Scientist: The site here is on a RelE/ParE family toxin from Lachnospiraceae, and the binder is a nanobody. The patch is mostly one helix and the loop after it: several lysines, one acid, and small alanines and threonines between them. How does a binder answer that much positive charge, use the lone acid, and still fit closely over the small residues?

The toxin's sequence: MNYKIVYSPVAVADMGQAWDEIYEASVDFDIADNYIADLRAKLKTVSKCPKTGERLYYEGIFTGIYYVSHKKYSAFYRIRDGRIEVGRVLYNRSEHISIVIKSMDEE
The starting nanobody: QVQLQESGGGLVQAGGSLRLSCVASGRIYSSDLMVWFRQAPGKERKFVAAITLSVTNYAESVKGRFTISRDNAKNTVHLQMNSLKPEDTAVYYCHSEPDSTDNEYWGKGTQVTVSS

This is the structural model for those sequences.
Amino acid sequence: MNYKIVYSPVAVADMGQAWDEIYEASVDFDIADNYIADLRAKLKTVSKCPKTGERLYYEGIFTGIYYVSHKKYSAFYRIRDGRIEVGRVLYNRSEHISIVIKSMDEE
Amino acid sequence: QVQLQESGGGLVQAGGSLRLSCVASGRIYSSDLMVWFRQAPGKERKFVAAITLSVTNYAESVKGRFTISRDNAKNTVHLQMNSLKPEDTAVYYCHSEPDSTDNEYWGKGTQVTVSS
Repeated sequence: MNYKIVYSPVAVADMGQAWDEIYEASVDFDIADNYIADLRAKLKTVSKCPKTGERLYYEGIFTGIYYVSHKKYSAFYRIRDGRIEVGRVLYNRSEHISIVIKSMDEE
Repeated sequence: QVQLQESGGGLVQAGGSLRLSCVASGRIYSSDLMVWFRQAPGKERKFVAAITLSVTNYAESVKGRFTISRDNAKNTVHLQMNSLKPEDTAVYYCHSEPDSTDNEYWGKGTQVTVSS
């Protein structure tokens, strides 16, 4: 089973924001480029079995949202219609859980 | 076109280790997705581990016990299997998805048998 990875416009913007933050911390274009490339590659490593991603729970209940992490950033996705739909890419902060749920919640 | 050949399987007691190798006859690039699958008798083929660039992913049942790695100089992908269990008994298949094409390649498999 091979799932197509699709990035929402918000997720694309999130990756741009992440790139900027990484560049500001490292002052090195290659570090920022490689960091984003590795995050995208992490998604590719789950494309054969998307449920191997980490599961996002809220109050002990699975939200239906999965994620992968590379260093300090996570890419959040849903599995729908043979696709991995990436909705957000955010720095690993506990307060981002509610943002992810609200922005990706359809049920 | 890429042809894949697995080796390193065999019979081992529970708790033992094996190292599988997958040698490619064509060019393999670090950006290609390389995957190990396994298939127990009467079961469907299941994901074990994947590697591309410097990043990896594992099935939950093998995390902490198996390690996938790549030796680009030898066009080889390895699966180091430690703390083997009878449930790991299966034919292990190497699979390649080159980044530059839509093609998929499969090896013929190598048998791993873990006795209790």

Colleague: Those are the terms of the problem. On the toxin, the lysines are K42, K44 and K48, the acid is D38, and the small residues include A37, A41 and T45. The nanobody reaches them with its three CDR loops and some framework, and I number it straight along the chain shown. Structures and outcomes alike are computed, not measured: each effect comes from comparing how favorably a structure prediction model rates the interface with and without the edit. Whether any of these designs really binds is unknown.

Scientist: Start in CDR2. What's the predicted binding verdict on S54R?

Colleague: Favorable: much stronger predicted binding, so R54 is carried into the current lead. S54 sits only at the edge of the toxin's D38. R54 lies against N34 and D38 and forms a salt bridge with D38, while the binder's neighboring L53 now also reaches A37. The likely reason is charge: a positive side chain meets the patch's one acid.

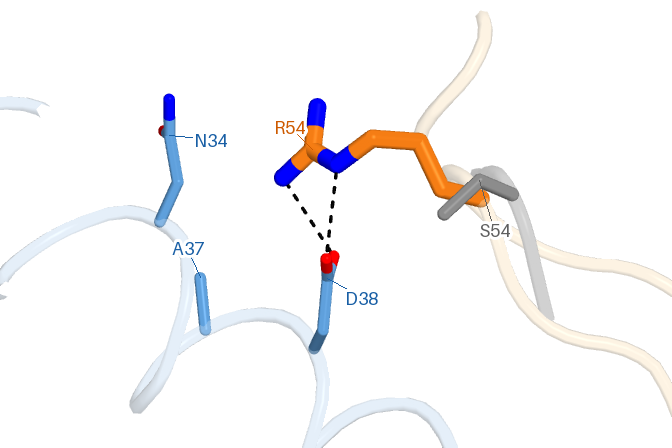
Close-up of S54R beside the toxin's N34, A37 and D38, with the old side chain gray, the new one orange and the toxin's residues blue. These views use one predicted model apiece and draw its polar contacts as dashes; the description keeps to bonds found in a majority of the models.

Scientist: Does Y58F, at the far end of CDR2, raise, lower or preserve predicted binding?

Colleague: It preserves it, and the current lead keeps Y58. Tyrosine and phenylalanine both come only marginally near the toxin's T52. The edit removes a hydroxyl that makes no recorded hydrogen bond, which probably explains why so little changes.

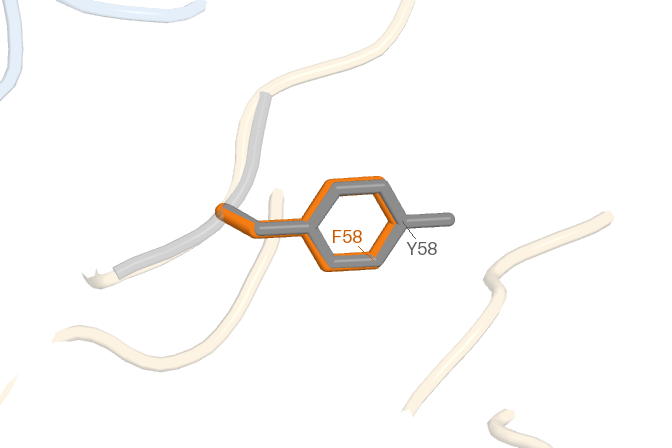
Close-up of Y58F, with no toxin residue close enough to be drawn.

Scientist: Next, a design with four edits: L33I in CDR1, plus T52N, V55L and T56I in CDR2. Would they disrupt binding to the toxin?

Colleague: Yes, the prediction is a large loss, and the lead stands. In the lead, L33 borders K44, T45, S47 and K48, T52 rests on A41, and V55 covers D38, A41 and K42. T56 holds K42 through its backbone. The model can't place the edited binder reliably, so its new contacts can't be read. With four edits at once, none can be singled out.

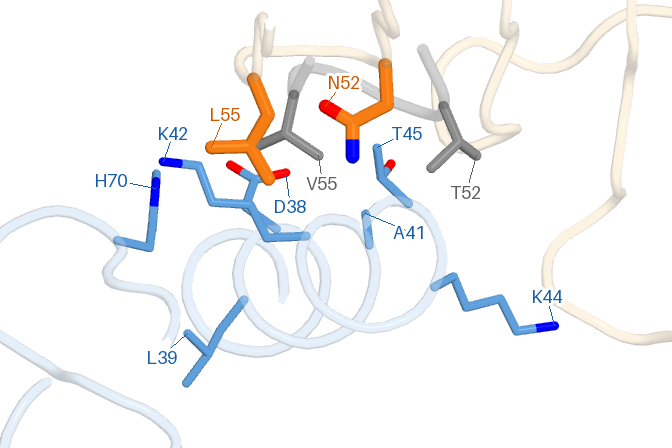
Close-up of V55L and T52N, with toxin residues including D38, A41, K42 and K44.

Scientist: Is A50L, a single edit in CDR2, an upgrade over the current lead?

Colleague: No, it's a large downgrade by prediction, and A50 stays. That alanine sits directly against the toxin's T45. The leucine version has no dependable placement, but size is a plausible cause: a much bulkier side chain may not fit where alanine does.

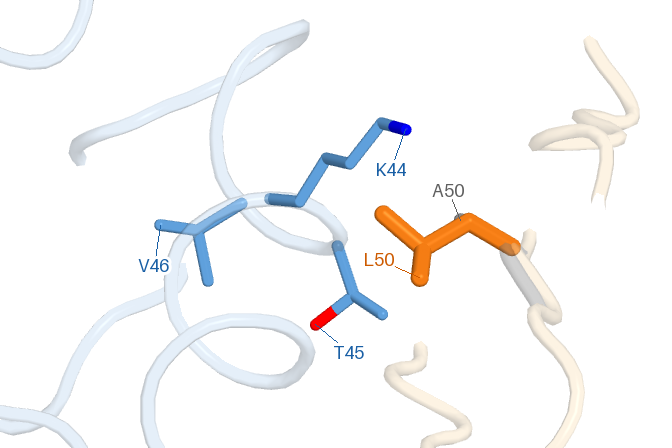
Close-up of A50L, laid onto the earlier design's pose, with the toxin's K44, T45 and V46.

Scientist: What's the verdict on R54S together with D99E? The first returns position 54 to serine, and the second lengthens an acid in CDR3.

Colleague: Unfavorable: much weaker predicted binding, so the lead keeps R54 and D99. S54 drops back to the fringe of D38, the salt bridge disappears, and L53 loses A37. E99 still forms the salt bridge with K44 that D99 makes. That points to the lost positive charge at 54, and S54R on its own gave a large gain, though here the two edits are tested together.

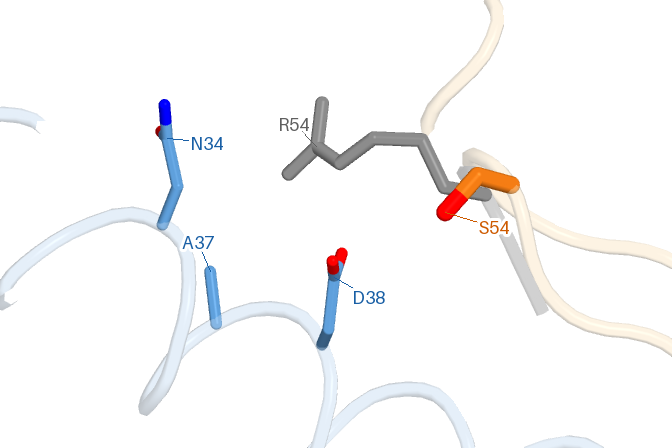
Close-up of R54S, with the toxin's N34, A37 and D38.

Scientist: Does the set A50Q, R54L, N57M and H95Q raise, lower or preserve predicted binding?

Colleague: It lowers it a great deal, and none of the four is kept. In the lead, A50 lies on T45 and R54 pairs with D38. N57 hydrogen-bonds to the backbone of T45 and to T52, and H95 hydrogen-bonds to K48. The new pose is too uncertain to read. Leucine can't form R54's salt bridge and methionine can't replace N57's hydrogen bonds, so lost polar contacts may contribute, but the blame can't be divided.

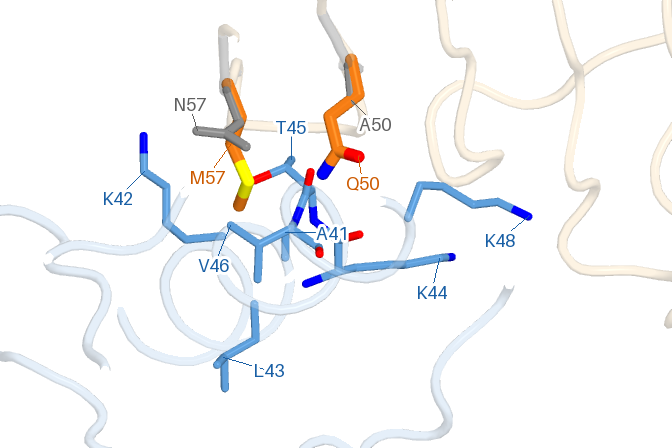
Close-up of N57M and A50Q, laid onto the earlier design's pose, with toxin residues including K44, T45 and V46.

Scientist: Would M34N in CDR1 with T52A in CDR2 disrupt binding?

Colleague: No, predicted binding improves clearly, and both edits join the current lead. The contacts don't explain why. Position 34 has no lasting contact with the toxin before or after, and A52 has a lighter hold than T52 did, grazing A41 and T45 instead of resting on A41. The gain belongs to the pair.

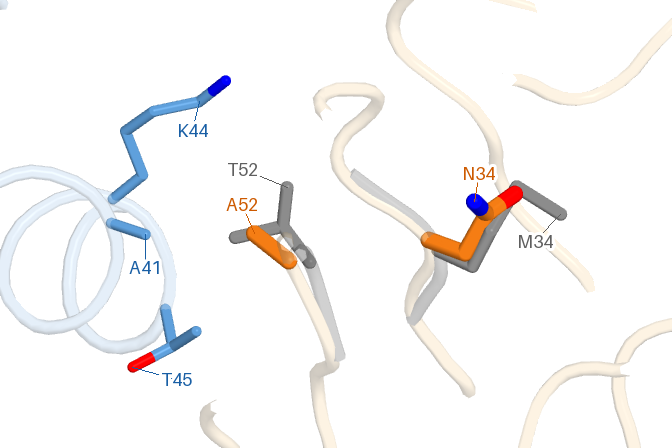
Close-up of T52A and M34N, with the toxin's A41, K44 and T45.

Scientist: Is I51V with D99E an upgrade over this new lead?

Colleague: No, it's a sideways move by prediction, and the lead keeps I51 and D99. V51 stays at the margin of T45, just as I51 does. E99 remains near K44 but no longer forms the salt bridge. As the overall prediction holds steady, that one bridge is probably not decisive.

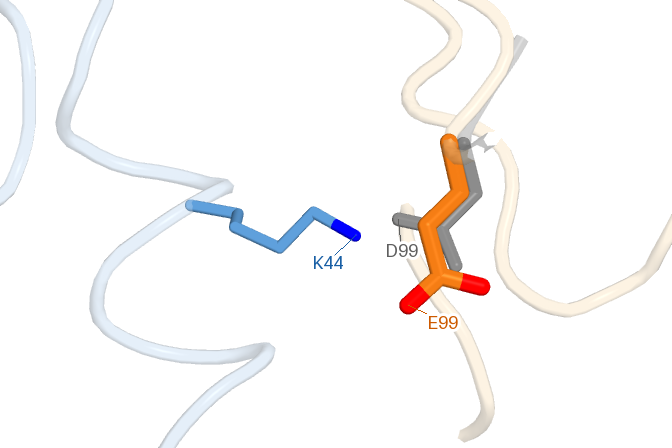
Close-up of D99E, with the toxin's K44.

Scientist: What's the verdict on V35I in CDR1 with L53I, R54W and T56S in CDR2?

Colleague: Unfavorable: far weaker predicted binding, with the lead unchanged. Before the edits, V35 skirts K48, L53 covers A37 and A41, R54 pairs with D38, and T56 holds K42 by its backbone. The edited complex has no trustworthy pose. Tryptophan is large but uncharged, so it can't replace arginine's salt bridge. That may be part of the loss, with three other edits in play.

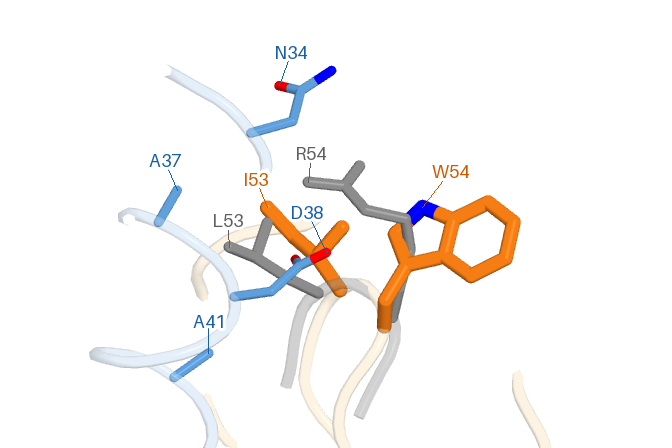
Close-up of R54W and L53I, laid onto the earlier design's pose, with the toxin's N34, A37, D38 and A41.

Scientist: Does the group S31W, L33F, V55L and A59D raise, lower or preserve predicted binding?

Colleague: It lowers it severely, and the lead stays put. S31 holds K44 through its backbone, L33 lies on K44, V55 covers A41 and K42, and A59 sits at the edge of T52. The model gives no reliable placement for the replacements. Three of them are bulkier at close contacts and the fourth adds a charge, but nothing here separates their effects.

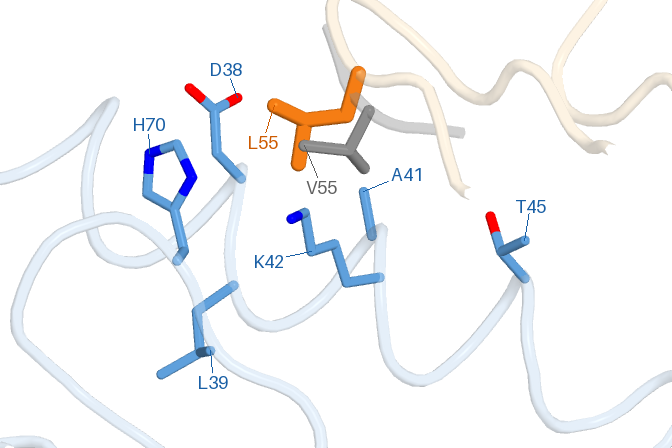
Close-up of V55L, with toxin residues including D38, A41, K42 and T45.

Scientist: Would A52P alone disrupt binding?

Colleague: Yes, the model expects a heavy loss, so A52 remains. Alanine there only skims A41 and T45, so there is little direct contact to lose. Proline's ring restricts the backbone, which may disturb the loop, but the edited pose is too unclear to confirm that.

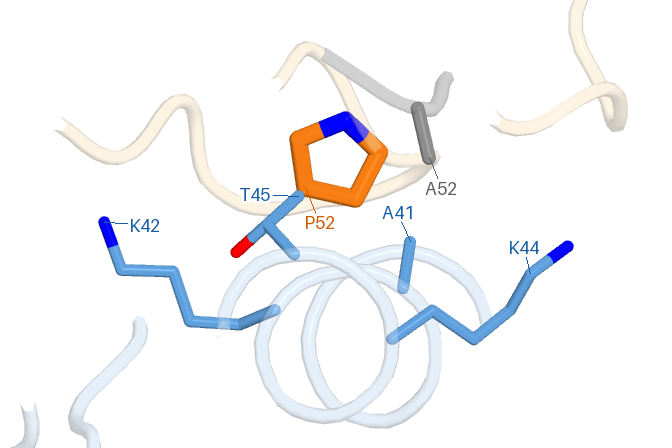
Close-up of A52P, laid onto the earlier design's pose, with the toxin's A41, K42, K44 and T45.

Scientist: Is the combination S31E, T56M, Y58G and E104Y, which spans all three loops, an upgrade?

Colleague: No, it's a steep downgrade by prediction, and the lead is kept. The binder settles in a different pose. The backbone hydrogen bonds from positions 31 and 56 to K44 and K42 are gone, and so is E104's salt bridge with K48. G58 merely comes near K42. Tyrosine lacks the charge for E104's bridge, but with the whole pose shifted, no single edit can be held responsible.

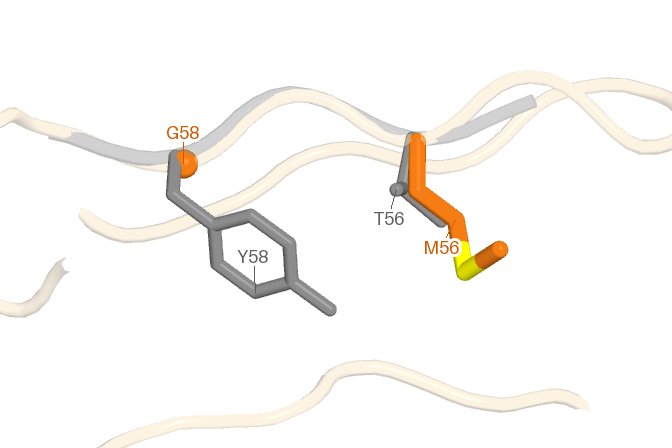
Close-up of T56M and Y58G, with the old binder laid onto the new pose and no toxin residue close enough to be drawn.

Scientist: What's the verdict on S31A, Y58F, A59V and D99E together?

Colleague: Favorable: clearly stronger predicted binding, and all four edits enter the current lead. A31 still holds K44, as expected for a bond made by the backbone and not the side chain. F58 and V59 stay at the fringe of T52, while E99 swaps a salt bridge with K44 for mere proximity. Nothing in these contacts accounts for the gain, so it can only be credited to the set.

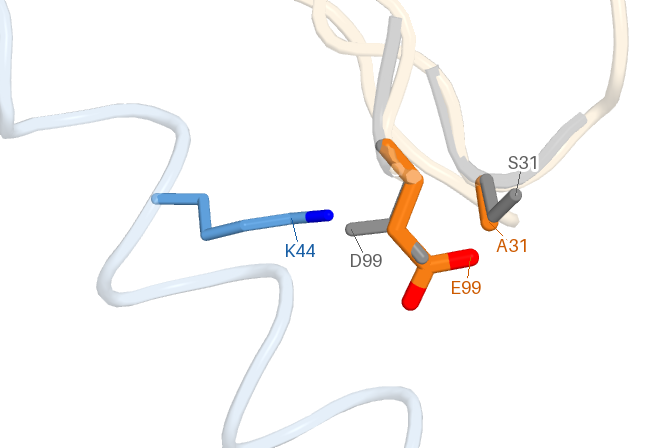
Close-up of S31A and D99E, with the toxin's K44.

Scientist: Does N57S in CDR2 raise, lower or preserve predicted binding?

Colleague: It preserves it, and the lead keeps N57. Asparagine bonds to the backbone of T45 and to T52, and touches T45 and V46. Serine keeps a hydrogen bond and close contact with T45 only, and the framework residue F47 loses K48 and T52. Serine is smaller but still polar, and the surviving bond to T45 may be enough.

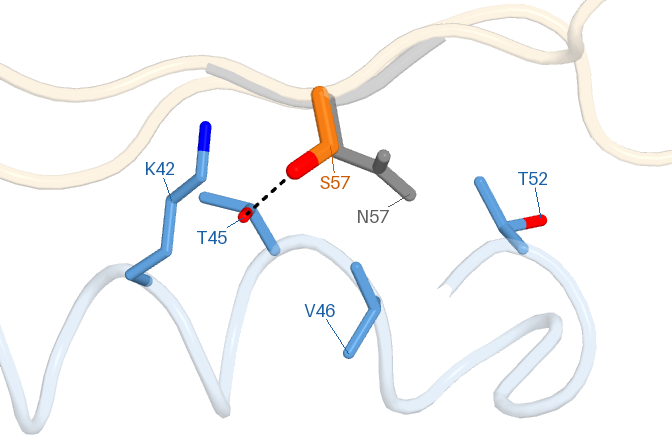
Close-up of N57S, with the toxin's K42, T45, V46 and T52.

Scientist: Would L33G in CDR1 disrupt binding?

Colleague: Yes, predicted binding is plainly weaker, and L33 stays. Glycine loses the leucine's contact with K44. A31's backbone bond to K44 and F47's contact with K48 go too. There are gains, with A52 resting on A41, H95 on K48, and E99 bridging to K44, yet they don't make up the difference. The missing hydrophobic side chain is the likely cause.

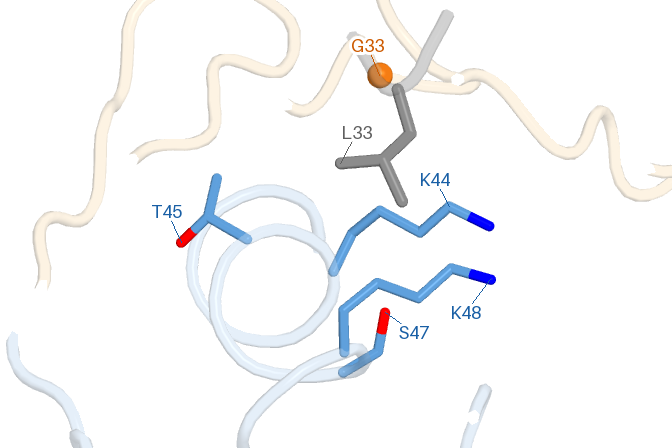
Close-up of L33G, with the toxin's K44, T45, S47 and K48.

Scientist: Is the design with I51R, R54W, T56S and E104D an upgrade over the current lead?

Colleague: No, the prediction is a large downgrade, and the lead holds. W54 only grazes D38 and the salt bridge is lost, while D104 no longer reaches K48. R51 stays marginal to T45, and S56 keeps the backbone bond to K42. Losing the positive charge opposite D38 is a reasonable suspect, though this design doesn't isolate it.

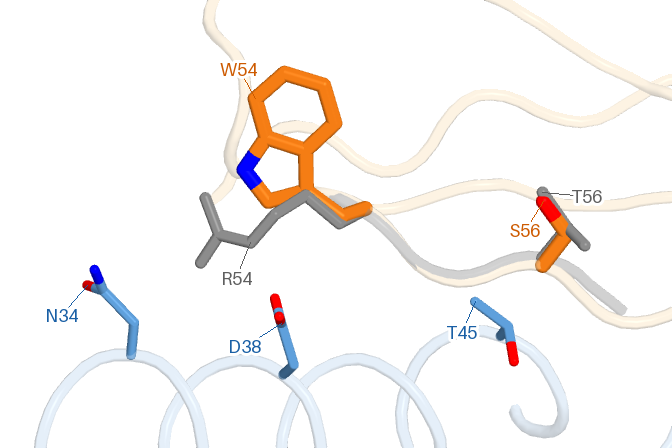
Close-up of R54W and T56S, with the toxin's N34, D38 and T45.

Scientist: What's the verdict on L33I with V35L, both in CDR1?

Colleague: Unfavorable: much weaker predicted binding, so neither is adopted. I33 still lies on K44 and L35 on K48. Around them, A31 loses its bond to K44, H95 loses its bond to K48, and F47 leaves K48, while E104 gains a salt bridge with K48. Similar hydrophobic residues may differ enough in shape to upset their neighbors, but the two edits can't be separated.

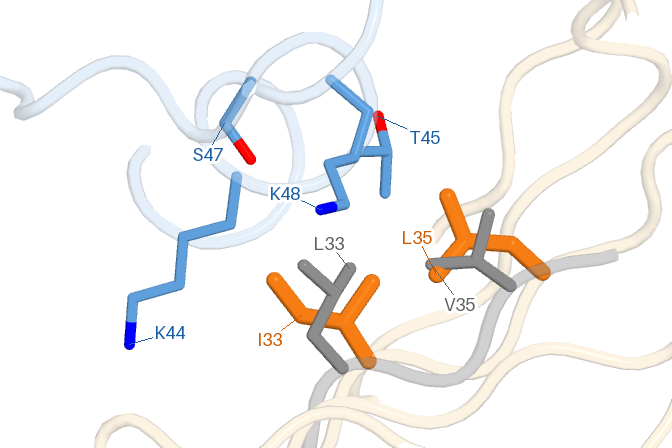
Close-up of L33I and V35L, with the toxin's K44, T45, S47 and K48.

Scientist: So which design ends up best overall?

Colleague: The one that took in S31A, Y58F, A59V and D99E, on top of S54R, M34N and T52A. Its predicted binding is far stronger than the starting nanobody's, and its modelled interface is confident.

The best design's sequence: QVQLQESGGGLVQAGGSLRLSCVASGRIYSADLNVWFRQAPGKERKFVAAIALRVTNFVESVKGRFTISRDNAKNTVHLQMNSLKPEDTAVYYCHSEPESTDNEYWGKGTQVTVSS

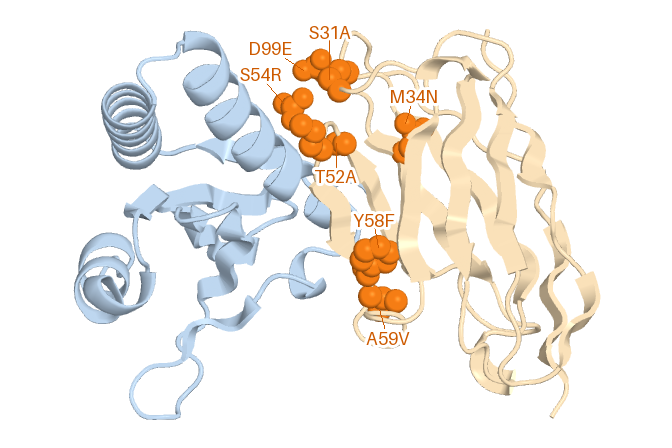
The whole final complex, with the toxin pale blue, the nanobody pale orange, and the side chains that differ from the start shown as orange spheres.

Scientist: What does this toxin want from a binder, then?

Colleague: The predictions favor a positive side chain at 54, facing D38. Arginine brought a large gain alone, and every design that replaced it with serine, leucine or tryptophan fell far back, though always with other edits. They favor alanine at 50, against T45: leucine alone was very costly, and glutamine appeared only in a failing group. At 52, avoid proline. Alanine came in with a gain, but shared it with M34N.

Keep leucine at 33, over K44. Glycine alone was worse, and isoleucine and phenylalanine appeared only in designs that lost heavily. Valine at 35 and 55 and leucine at 53 also look worth keeping, on weaker evidence, since their replacements were never tested alone. Position 57 suits a small polar residue that can bond to T45: asparagine and serine came out level, while methionine was part of a large loss.

Positions 31 and 56 hold K44 and K42 through their backbones, so the side chain matters less directly. Alanine at 31 was compatible with a gain, but tryptophan and glutamate there sat in failing groups. In CDR3, H95 and E97 meet K48 in the final model. E97 was never varied, so its importance is inferred from its salt bridge. Either acid seems acceptable at 99. Above all, the predictions favor matching charge at D38 and keeping the close-fitting positions small, and they warn against trading away either for bulk.